# Reading a nanobody interface with a PqqD family protein

The target is a PqqD family protein from Emticicia, possibly a single domain of it: MYAINENRILLTELGDEGILFDLQTNDYVSLNETLFKIMKGIEQGNNIDAIIEQLCNEFQVSEADCRADVNLALTELEAKTYIVKCVS

The starting binder is a 125-residue nanobody: QVQLVESGGGSVQAGGSLRLSCAASGKTSNILLMGWFRQAPGKEREGVAALLTKDGKTYYADSVKGRFTVSLDNAKNTVYLQMNSLKPEDTALYYCAALALTSDERTTDNVRLYWGQGTQVTVSA

The two are predicted to dock like this:
């Protein structure tokens, strides 16, 4: 289970896409529609399996491919400390 | 295009207060975020506080939480930084920044970060 690192980033929507402002680097990152939906799902408290299911249905991709892409995105976001693991 | 002008800097003794202002002009309806950043001599610029214009959500660096307050006057397109309980380590050149759309098309390809020229804050022991 992940959460947004609210001490490091601001997240705001722009159409179907998003902007991530990094308060440590003093710069922004553009989030495409898929990545923004992952981040919004995390912000809303959804578990990763629910996020993967939604993306697979919306984009008509296989569960295996979707899961692989989502897990890669999560690894990169966690490495940058934009998301953090929750204690359950 | 967006132009930013900071004001309100100055010298104050530790424990004192200052209020910085940043007036935005130009195409201000497209501003998504306004914020305050600072740079002390020999240090890298760091984020201090920021505000999202859509819903007024605010963020603060840990070093200023509880002492600084960021706010926005929409009628004047002006963001403020109220700085209370100032410490010598708050001494820096303070910059205003705005993240804004560069056109009417609301996509991430049409976003730019604009900076003011800075206003000096000096806190003496």
């Amino acid at each position: 289970m992940y959460a947004i690192n609210e001490n490091r980033i601001l997240l705001t929507e722009l159409g179907d896409e998003g902007i991530l402002f990094d308060l440590q680097t003093n710069d922004y990152v553009s989030l495409n529609e898929t990545l923004f939906k992952i981040m919004k799902g995390i912000e809303q408290g959804n578990n990763i399996d629910a996020i993967i299911e939604q993306l697979c249905n919306e984009f008509q991709v296989s569960e295996a491919d979707c899961r692989a892409d989502v897990n890669l995105a999560l690894t990169e976001l966690e490495a940058k400390t934009y998301i953090v693991k929750c204690v359950s | 295009q967006v132009q930013l002008v900071e004001s309100g800097g100055g010298s104050v003794q530790a424990g004192g207060s200052l209020r910085l202002s940043c007036a935005a002009s130009g195409k201000t309806s497209n501003i998504l975020l306004m914020g305050w950043f600072r740079q002390a001599p020999g240090k890298e610029r760091e984020g201090v506080a920021a505000l999202l214009t859509k819903d007024g959500k605010t963020y603060y660096a840990d070093s200023v939480k509880g002492r600084f307050t960021v706010s926005l006057d929409n009628a004047k397109n002006t963001v403020y930084l109220q700085m209370n309980s100032l410490k010598p380590e708050d001494t820096a050149l303070y910059y205003c920044a705005a993240l804004a759309l560069t056109s009417d098309e609301r996509t991430t390809d049409n976003v730019r970060l604009y900076w003011g020229q800075g206003t000096q804050v000096t806190v003496s022991a």

The site lies mostly on the target's strands, where L10, L14, I19, F21, L23 and Y28 form a hydrophobic surface among polar residues such as E13, E17 and N26. The nanobody meets it with its framework and all three binding loops, CDR1 to CDR3.

Every structure and outcome here is a computational prediction, with nothing measured. Each design adds edits to the baseline, the best design so far. Numbering is sequential along each chain and follows no antibody scheme. Target residues are labelled as such, and all others belong to the binder.

## The loops around target L10 and F21

The first design combines L33M in CDR1 with L101Y in CDR3. L33 rests against target L10 and F21, and L101 against target L14. The pair is likely a setback. The model cannot place the edited binder reliably, so there are no contacts to explain the result.

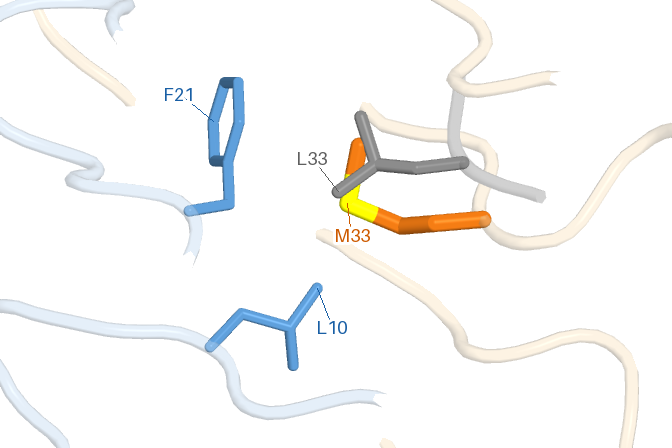
L33M beside target L10 and F21, with the old side chain gray, the new one orange and target residues blue. Dashes in these pictures mark polar contacts in a single prediction; the text goes by what most predictions agree on, which may be fewer bonds.

Y59T edits a CDR2 tyrosine that lies against target E6, L10 and L23. It leaves the nanobody a far stronger predicted binder and enters the baseline. T59 still meets target L10 and L23 and adds a hydrogen bond to the backbone of target E6. Elsewhere, A50 reaches target F21 and K57 reaches target L10, while T108 and L113 lose some packing. The smaller side chain may let the surfaces settle closer together.

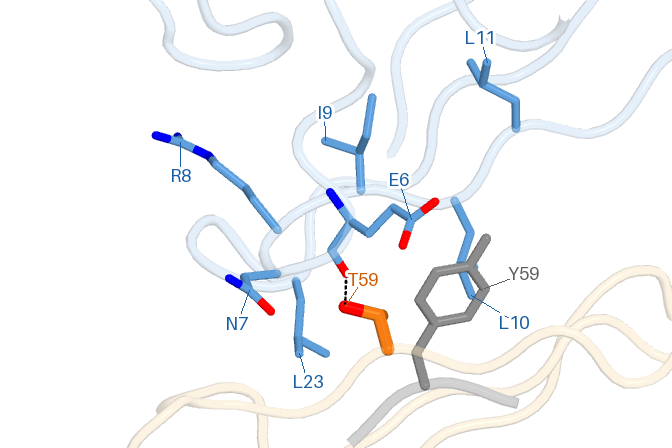
Y59T with target E6 through L11 and L23.

T59H replaces that threonine, which bonds to target E6 and touches target L10 and L23. After this edit, the binder is predicted to bind much more loosely. Histidine keeps the backbone bond but loses target L23, and A50 parts from target F21. The bond alone seems insufficient, and a ring may fit poorly here.

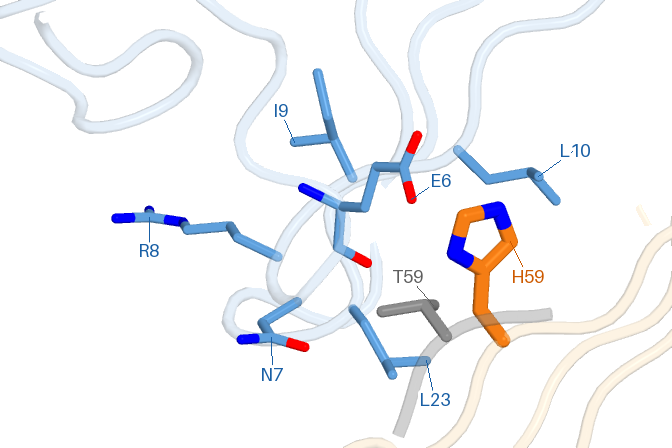
T59H with target E6 through L10 and L23.

A50M and L99I alter a CDR2 contact with target F21 and a CDR3 contact with target Y28. Predicted binding to the target is reduced. Both contacts persist and I99 also reaches target F21, but framework F37 loses target L23. Crowding around target F21 is plausible, though neither edit is tested alone.

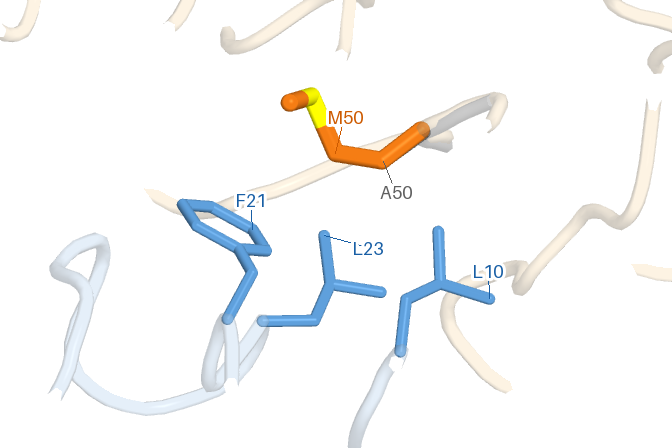
A50M near target L10, F21 and L23.

L52T puts a smaller, polar residue in place of a CDR2 leucine touching target L10 and T12. Computed binding is about the same, and the baseline keeps leucine. T52 holds only target L10, K57 shifts from target L10 to target E43, and A50 loses target F21. The contact with target T12 appears dispensable, or its loss is offset.

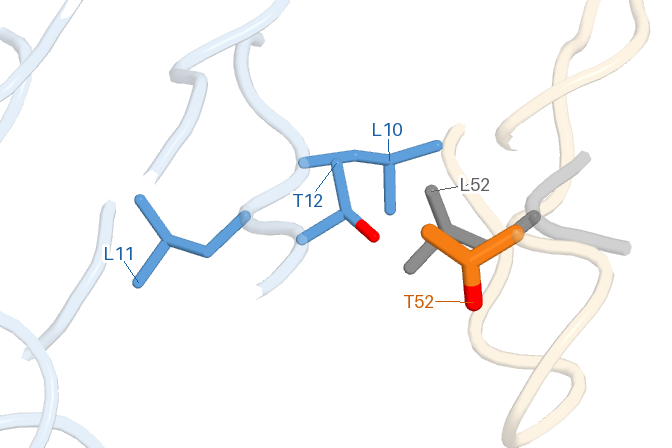
L52T beside target L10, L11 and T12.

## CDR3 and the surface around target F21 and Y28

L99N and V111I change two residues that lean on target Y28, with V111 also bonding to it through the backbone. The prediction marks the pair as strongly affinity-reducing. N99 only grazes target F21 and Y28. I111 packs against target I19 and Y28 but loses its bond, and R45 and G47 lose their backbone bonds to target N26. A polar amide probably covers an aromatic surface poorly, although either edit could contribute.

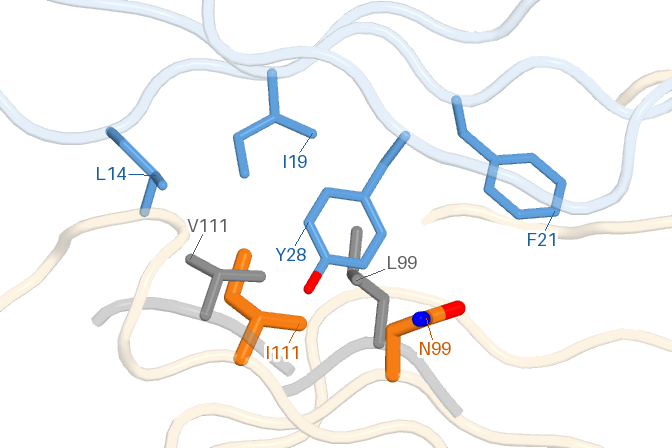
V111I and L99N among target L14, I19, F21 and Y28.

A50S adds a hydroxyl where alanine touches target F21, and R106K changes a CDR3 arginine lying on target L14. Together they are likely a large setback. Both new residues keep the same partners, so the contacts do not explain the drop.

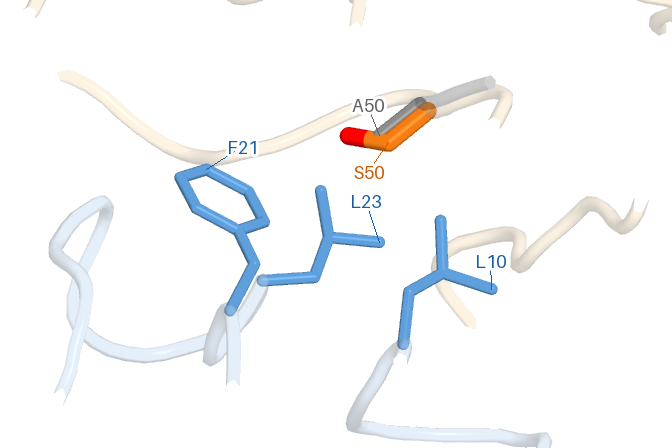
A50S near target L10, F21 and L23.

T108N edits a CDR3 threonine that hydrogen-bonds to target E17 and sits against target I19 and S30. It leaves an about equally good binder in the model and is not kept. N108 retains those contacts and adds bonds to the backbone of target G18 and L31. Polar groups must give up water to pair with each other, which may cancel the gain.

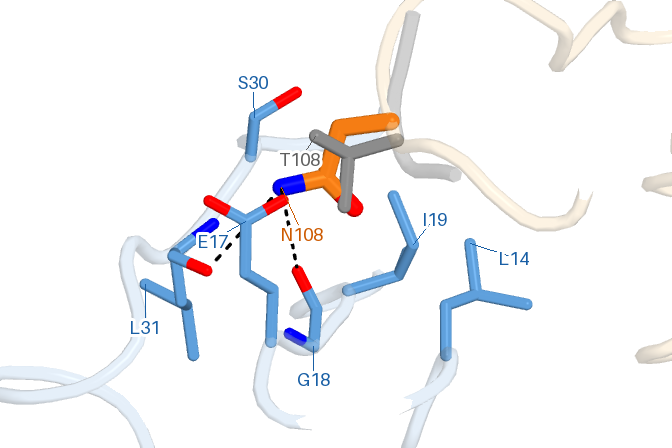
T108N with target E17, G18, I19, S30 and L31.

L51I and L113W replace two lightly engaged leucines: L51 brushes target L10, and L113 brushes target F21 and N26. After these edits, the binder is expected to bind tighter, and both join Y59T in the baseline. I51 remains marginal, whereas W113 lies against target F21 and hydrogen-bonds to target D27. Tryptophan's broad ring and NH group could suit this mixed surface, but the gain belongs to the pair.

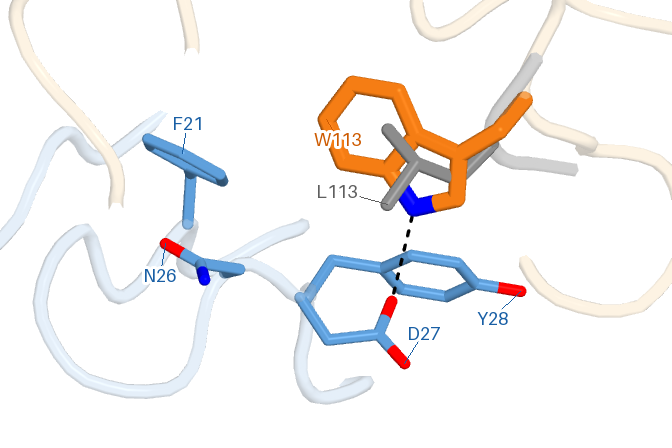
L113W beside target F21, N26, D27 and Y28.

## CDR2 and CDR3 across the target's strands

T59Y restores tyrosine where threonine meets target E6, L10 and L23, while T108S trims a side chain touching target I19 and S30. Modelled binding to the target is sharply reduced. No dependable arrangement of the complex emerges, though the result agrees with the earlier preference for threonine at 59.

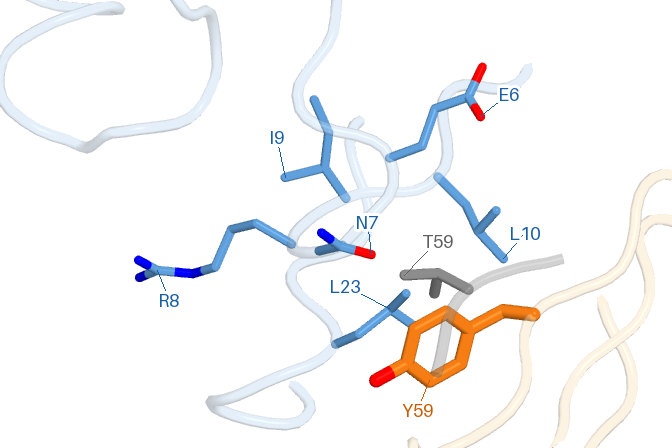
T59Y with target E6 through L10 and L23.

T59S and V111S substitute serine for the threonine at target E6, L10 and L23 and for the valine on target Y28. Predicted binding is much weaker. S59 keeps the bond to target E6 but loses target L23, while S111 still touches target Y28 and forms a backbone bond to it. Both edits remove nonpolar surface, which hydrogen bonds apparently cannot replace.

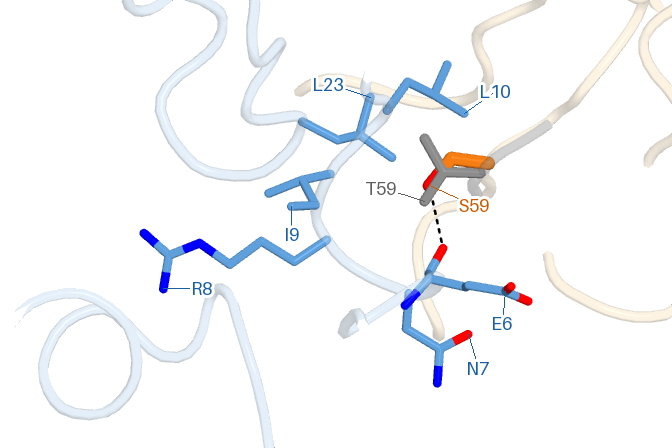
T59S with target E6 through L10 and L23.

T59Y and W113L restore two starting residues, replacing the threonine at target E6, L10 and L23 and the tryptophan at target F21 and D27. The combination is computed to be strongly affinity-reducing. Y59 touches target E6 and L10, and L113 touches target F21, but both hydrogen bonds vanish and A50 loses target F21. This plausibly undoes the closer fit that came with threonine.

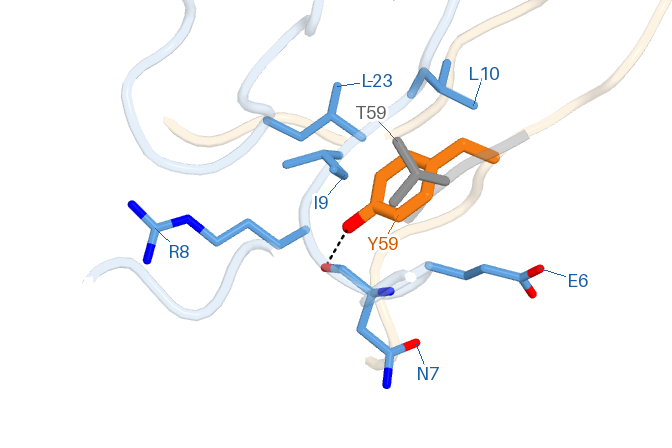
T59Y shown against target E6, N7, R8, I9, L10 and L23.

I51Y and R106Y introduce tyrosines where isoleucine skims target L10 and arginine rests on target L14. The pair is likely a setback. Each tyrosine keeps its predecessor's contact, while T108 gains target E17 and L33 loses target L10. The rings may shift the loops, but the contacts give no clear cause.

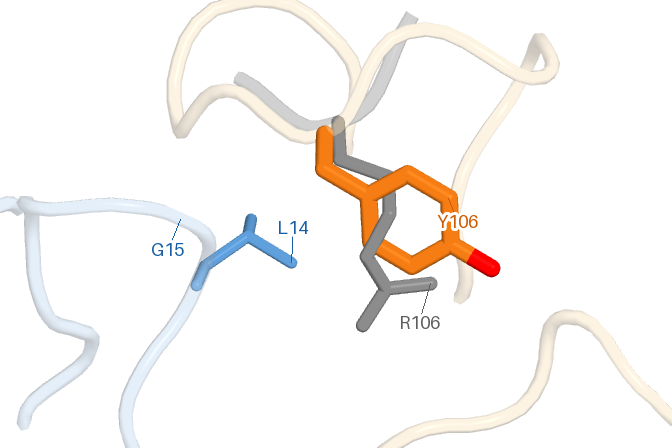
R106Y beside target L14 and G15.

T108P changes the threonine on target I19 and S30, and R112Q changes an arginine with no lasting target contact. They leave the nanobody about as good a predicted binder, and neither is carried forward. P108 additionally touches target L14 and E17, while Q112 stays unengaged. Position 108 does not seem to need a hydroxyl.

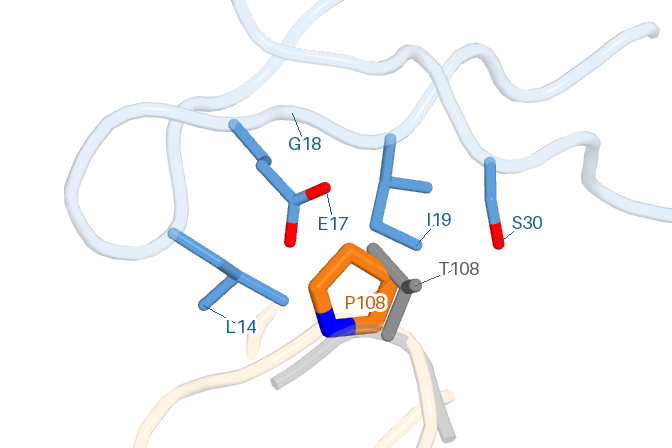
T108P with target L14, E17, G18, I19 and S30.

A50F enlarges the alanine on target F21, and L52E puts a charge where leucine meets target L10 and T12. After these edits, the binder is predicted to bind far more loosely. F50 reaches target F21 and L23, and E52 touches target L10 and bonds to the backbone of target L11, but L33 loses target L10. Excess bulk at 50 or a carboxylate beside hydrophobic surface could each be responsible.

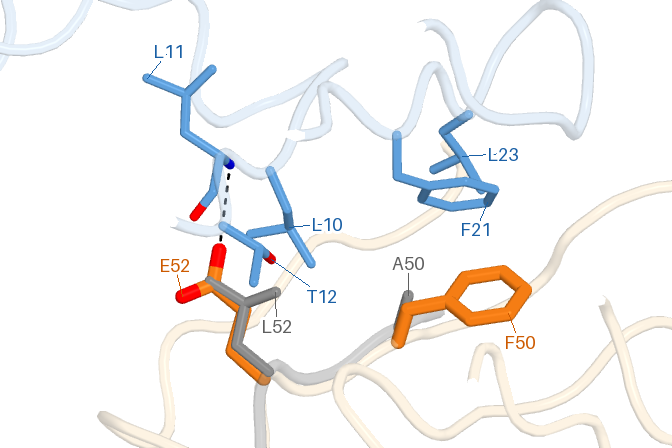
L52E and A50F among target L10, L11, T12, F21 and L23.

T59Y next comes with V111I, enlarging both the residue at target E6, L10 and L23 and the one on target Y28. Expected binding to the target is greatly reduced. Y59 bonds to the backbone of target N7 instead, and I111 adds target I19. Meanwhile L32, L33 and A50 lose target L14, L10 and F21, respectively, suggesting that local gains come at the cost of the wider fit.

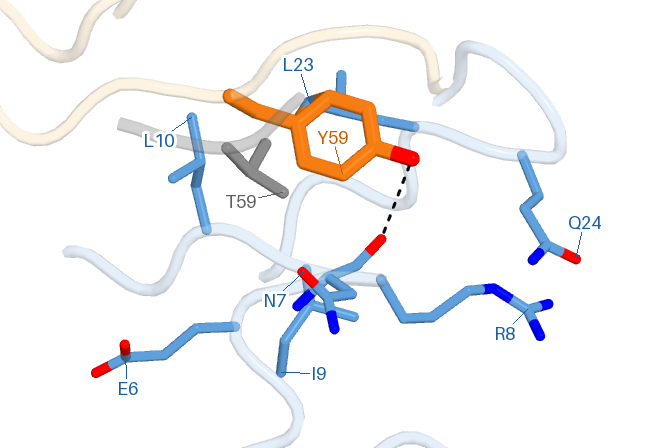
T59Y with target E6 through L10, L23 and Q24.

T59Y is also paired with W113D, exchanging the threonine at target E6, L10 and L23 and the tryptophan at target F21 and D27. Computed binding is much weaker. The binder's placement is too uncertain to read contacts from. Tyrosine at 59 is already disfavored, and aspartate might also repel target D27.

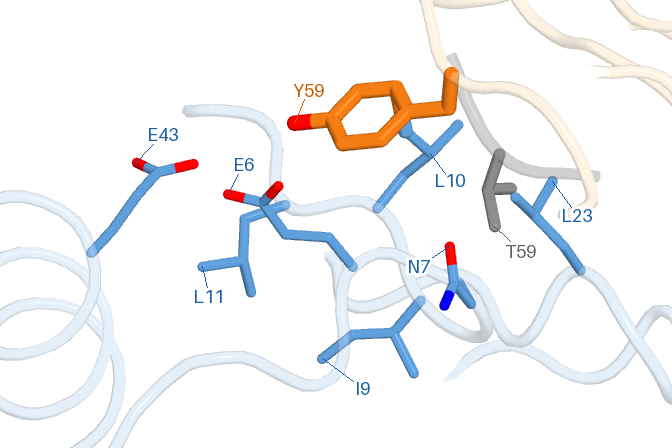
T59Y with target E6, N7, I9, L10, L11, L23 and E43.

T59M and T108N replace the threonine at target E6, L10 and L23 and the one at target I19 and S30. The model classes the pair as strongly affinity-reducing. M59 spreads over target N7 through L10, F21 and L23 but lacks the backbone bond, and N108 loses target I19. Since T108N alone is neutral on an earlier baseline, methionine is the likelier cause.

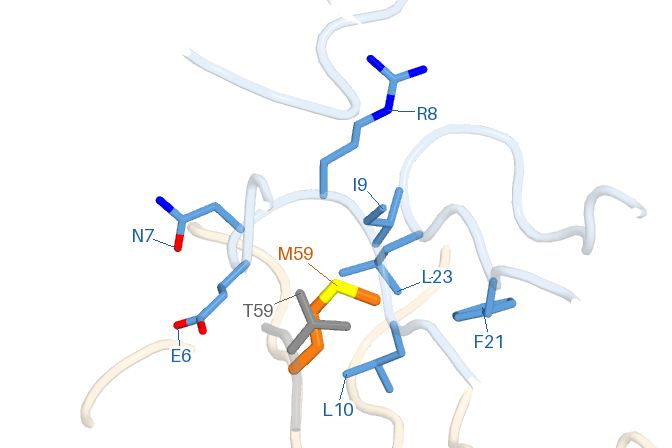
T59M with target E6 through L10, F21 and L23.

L52V shortens the leucine on target L10 and T12, and T108F places a ring where threonine meets target I19 and S30. The pair is likely an improvement and enters the baseline. V52 keeps target L10, while F108 covers target I19, Y28, V29 and S30. There are apparent costs: L32 and R106 leave target L14, K57 trades its salt bridge with target E43 for packing, and D55 approaches that same negative charge. Broader hydrophobic coverage may outweigh these, though neither edit is isolated.

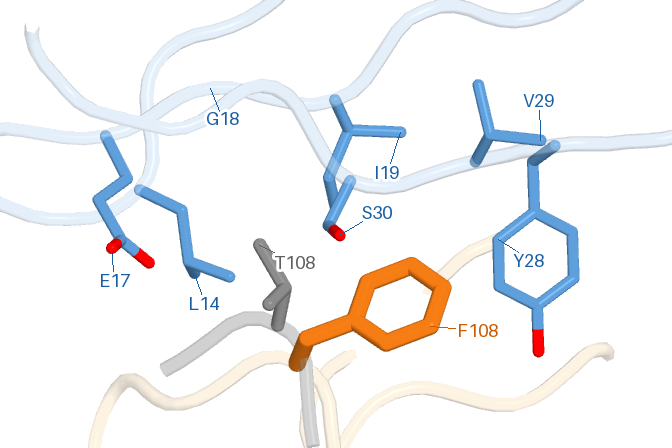
T108F among target residues including I19, Y28, V29 and S30.

## The whole interface

The best design carries L51I, L52V, Y59T, T108F and L113W. Its interface is modelled with confidence, and its predicted binding is far better than that of the starting nanobody.

Its sequence is: QVQLVESGGGSVQAGGSLRLSCAASGKTSNILLMGWFRQAPGKEREGVAAIVTKDGKTTYADSVKGRFTVSLDNAKNTVYLQMNSLKPEDTALYYCAALALTSDERTFDNVRWYWGQGTQVTVSA

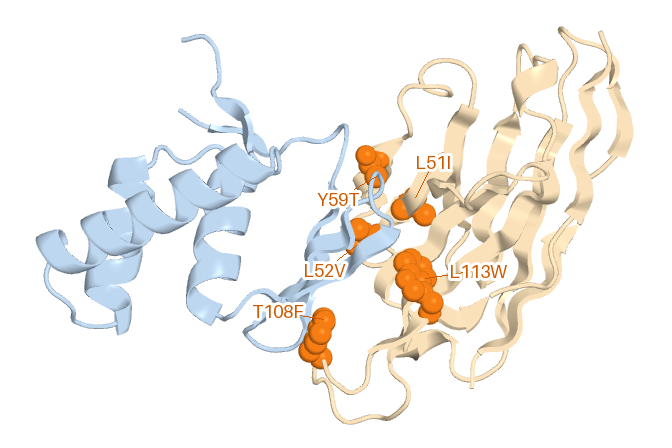
The final complex, with the target pale blue, the binder pale orange and the side chains that differ from the start as orange spheres.

The predictions most clearly favor threonine at 59, a compact residue that bonds to the backbone of target E6 and R8 in the final complex while touching target L10 and L23. They also favor hydrophobic CDR3 coverage of target L14, I19, F21 and Y28, supplied by L99, L101, F108, V111 and W113. Each of those aromatics arrives with a conservative CDR2 edit, so the support is for F108 with V52 and for W113 with I51.

Around this core, the favored design keeps L33, F37 and a small A50 against target F21. Its polar anchors are the backbone bonds from R45 and G47 to target N26, the K54 salt bridge with target E13, and the K65 hydrogen bond to target N7.

The predictions argue against rings at 59, and probably methionine too. With less certainty, because the edits come in pairs, they disfavor enlarging A50, placing acids at 52 or 113, shrinking T59 to serine, and making 99 or 111 polar. Extra contacts alone are a poor guide: the predictions favor side chains that cover this target's hydrophobic strands while leaving the backbone hydrogen bonds in place.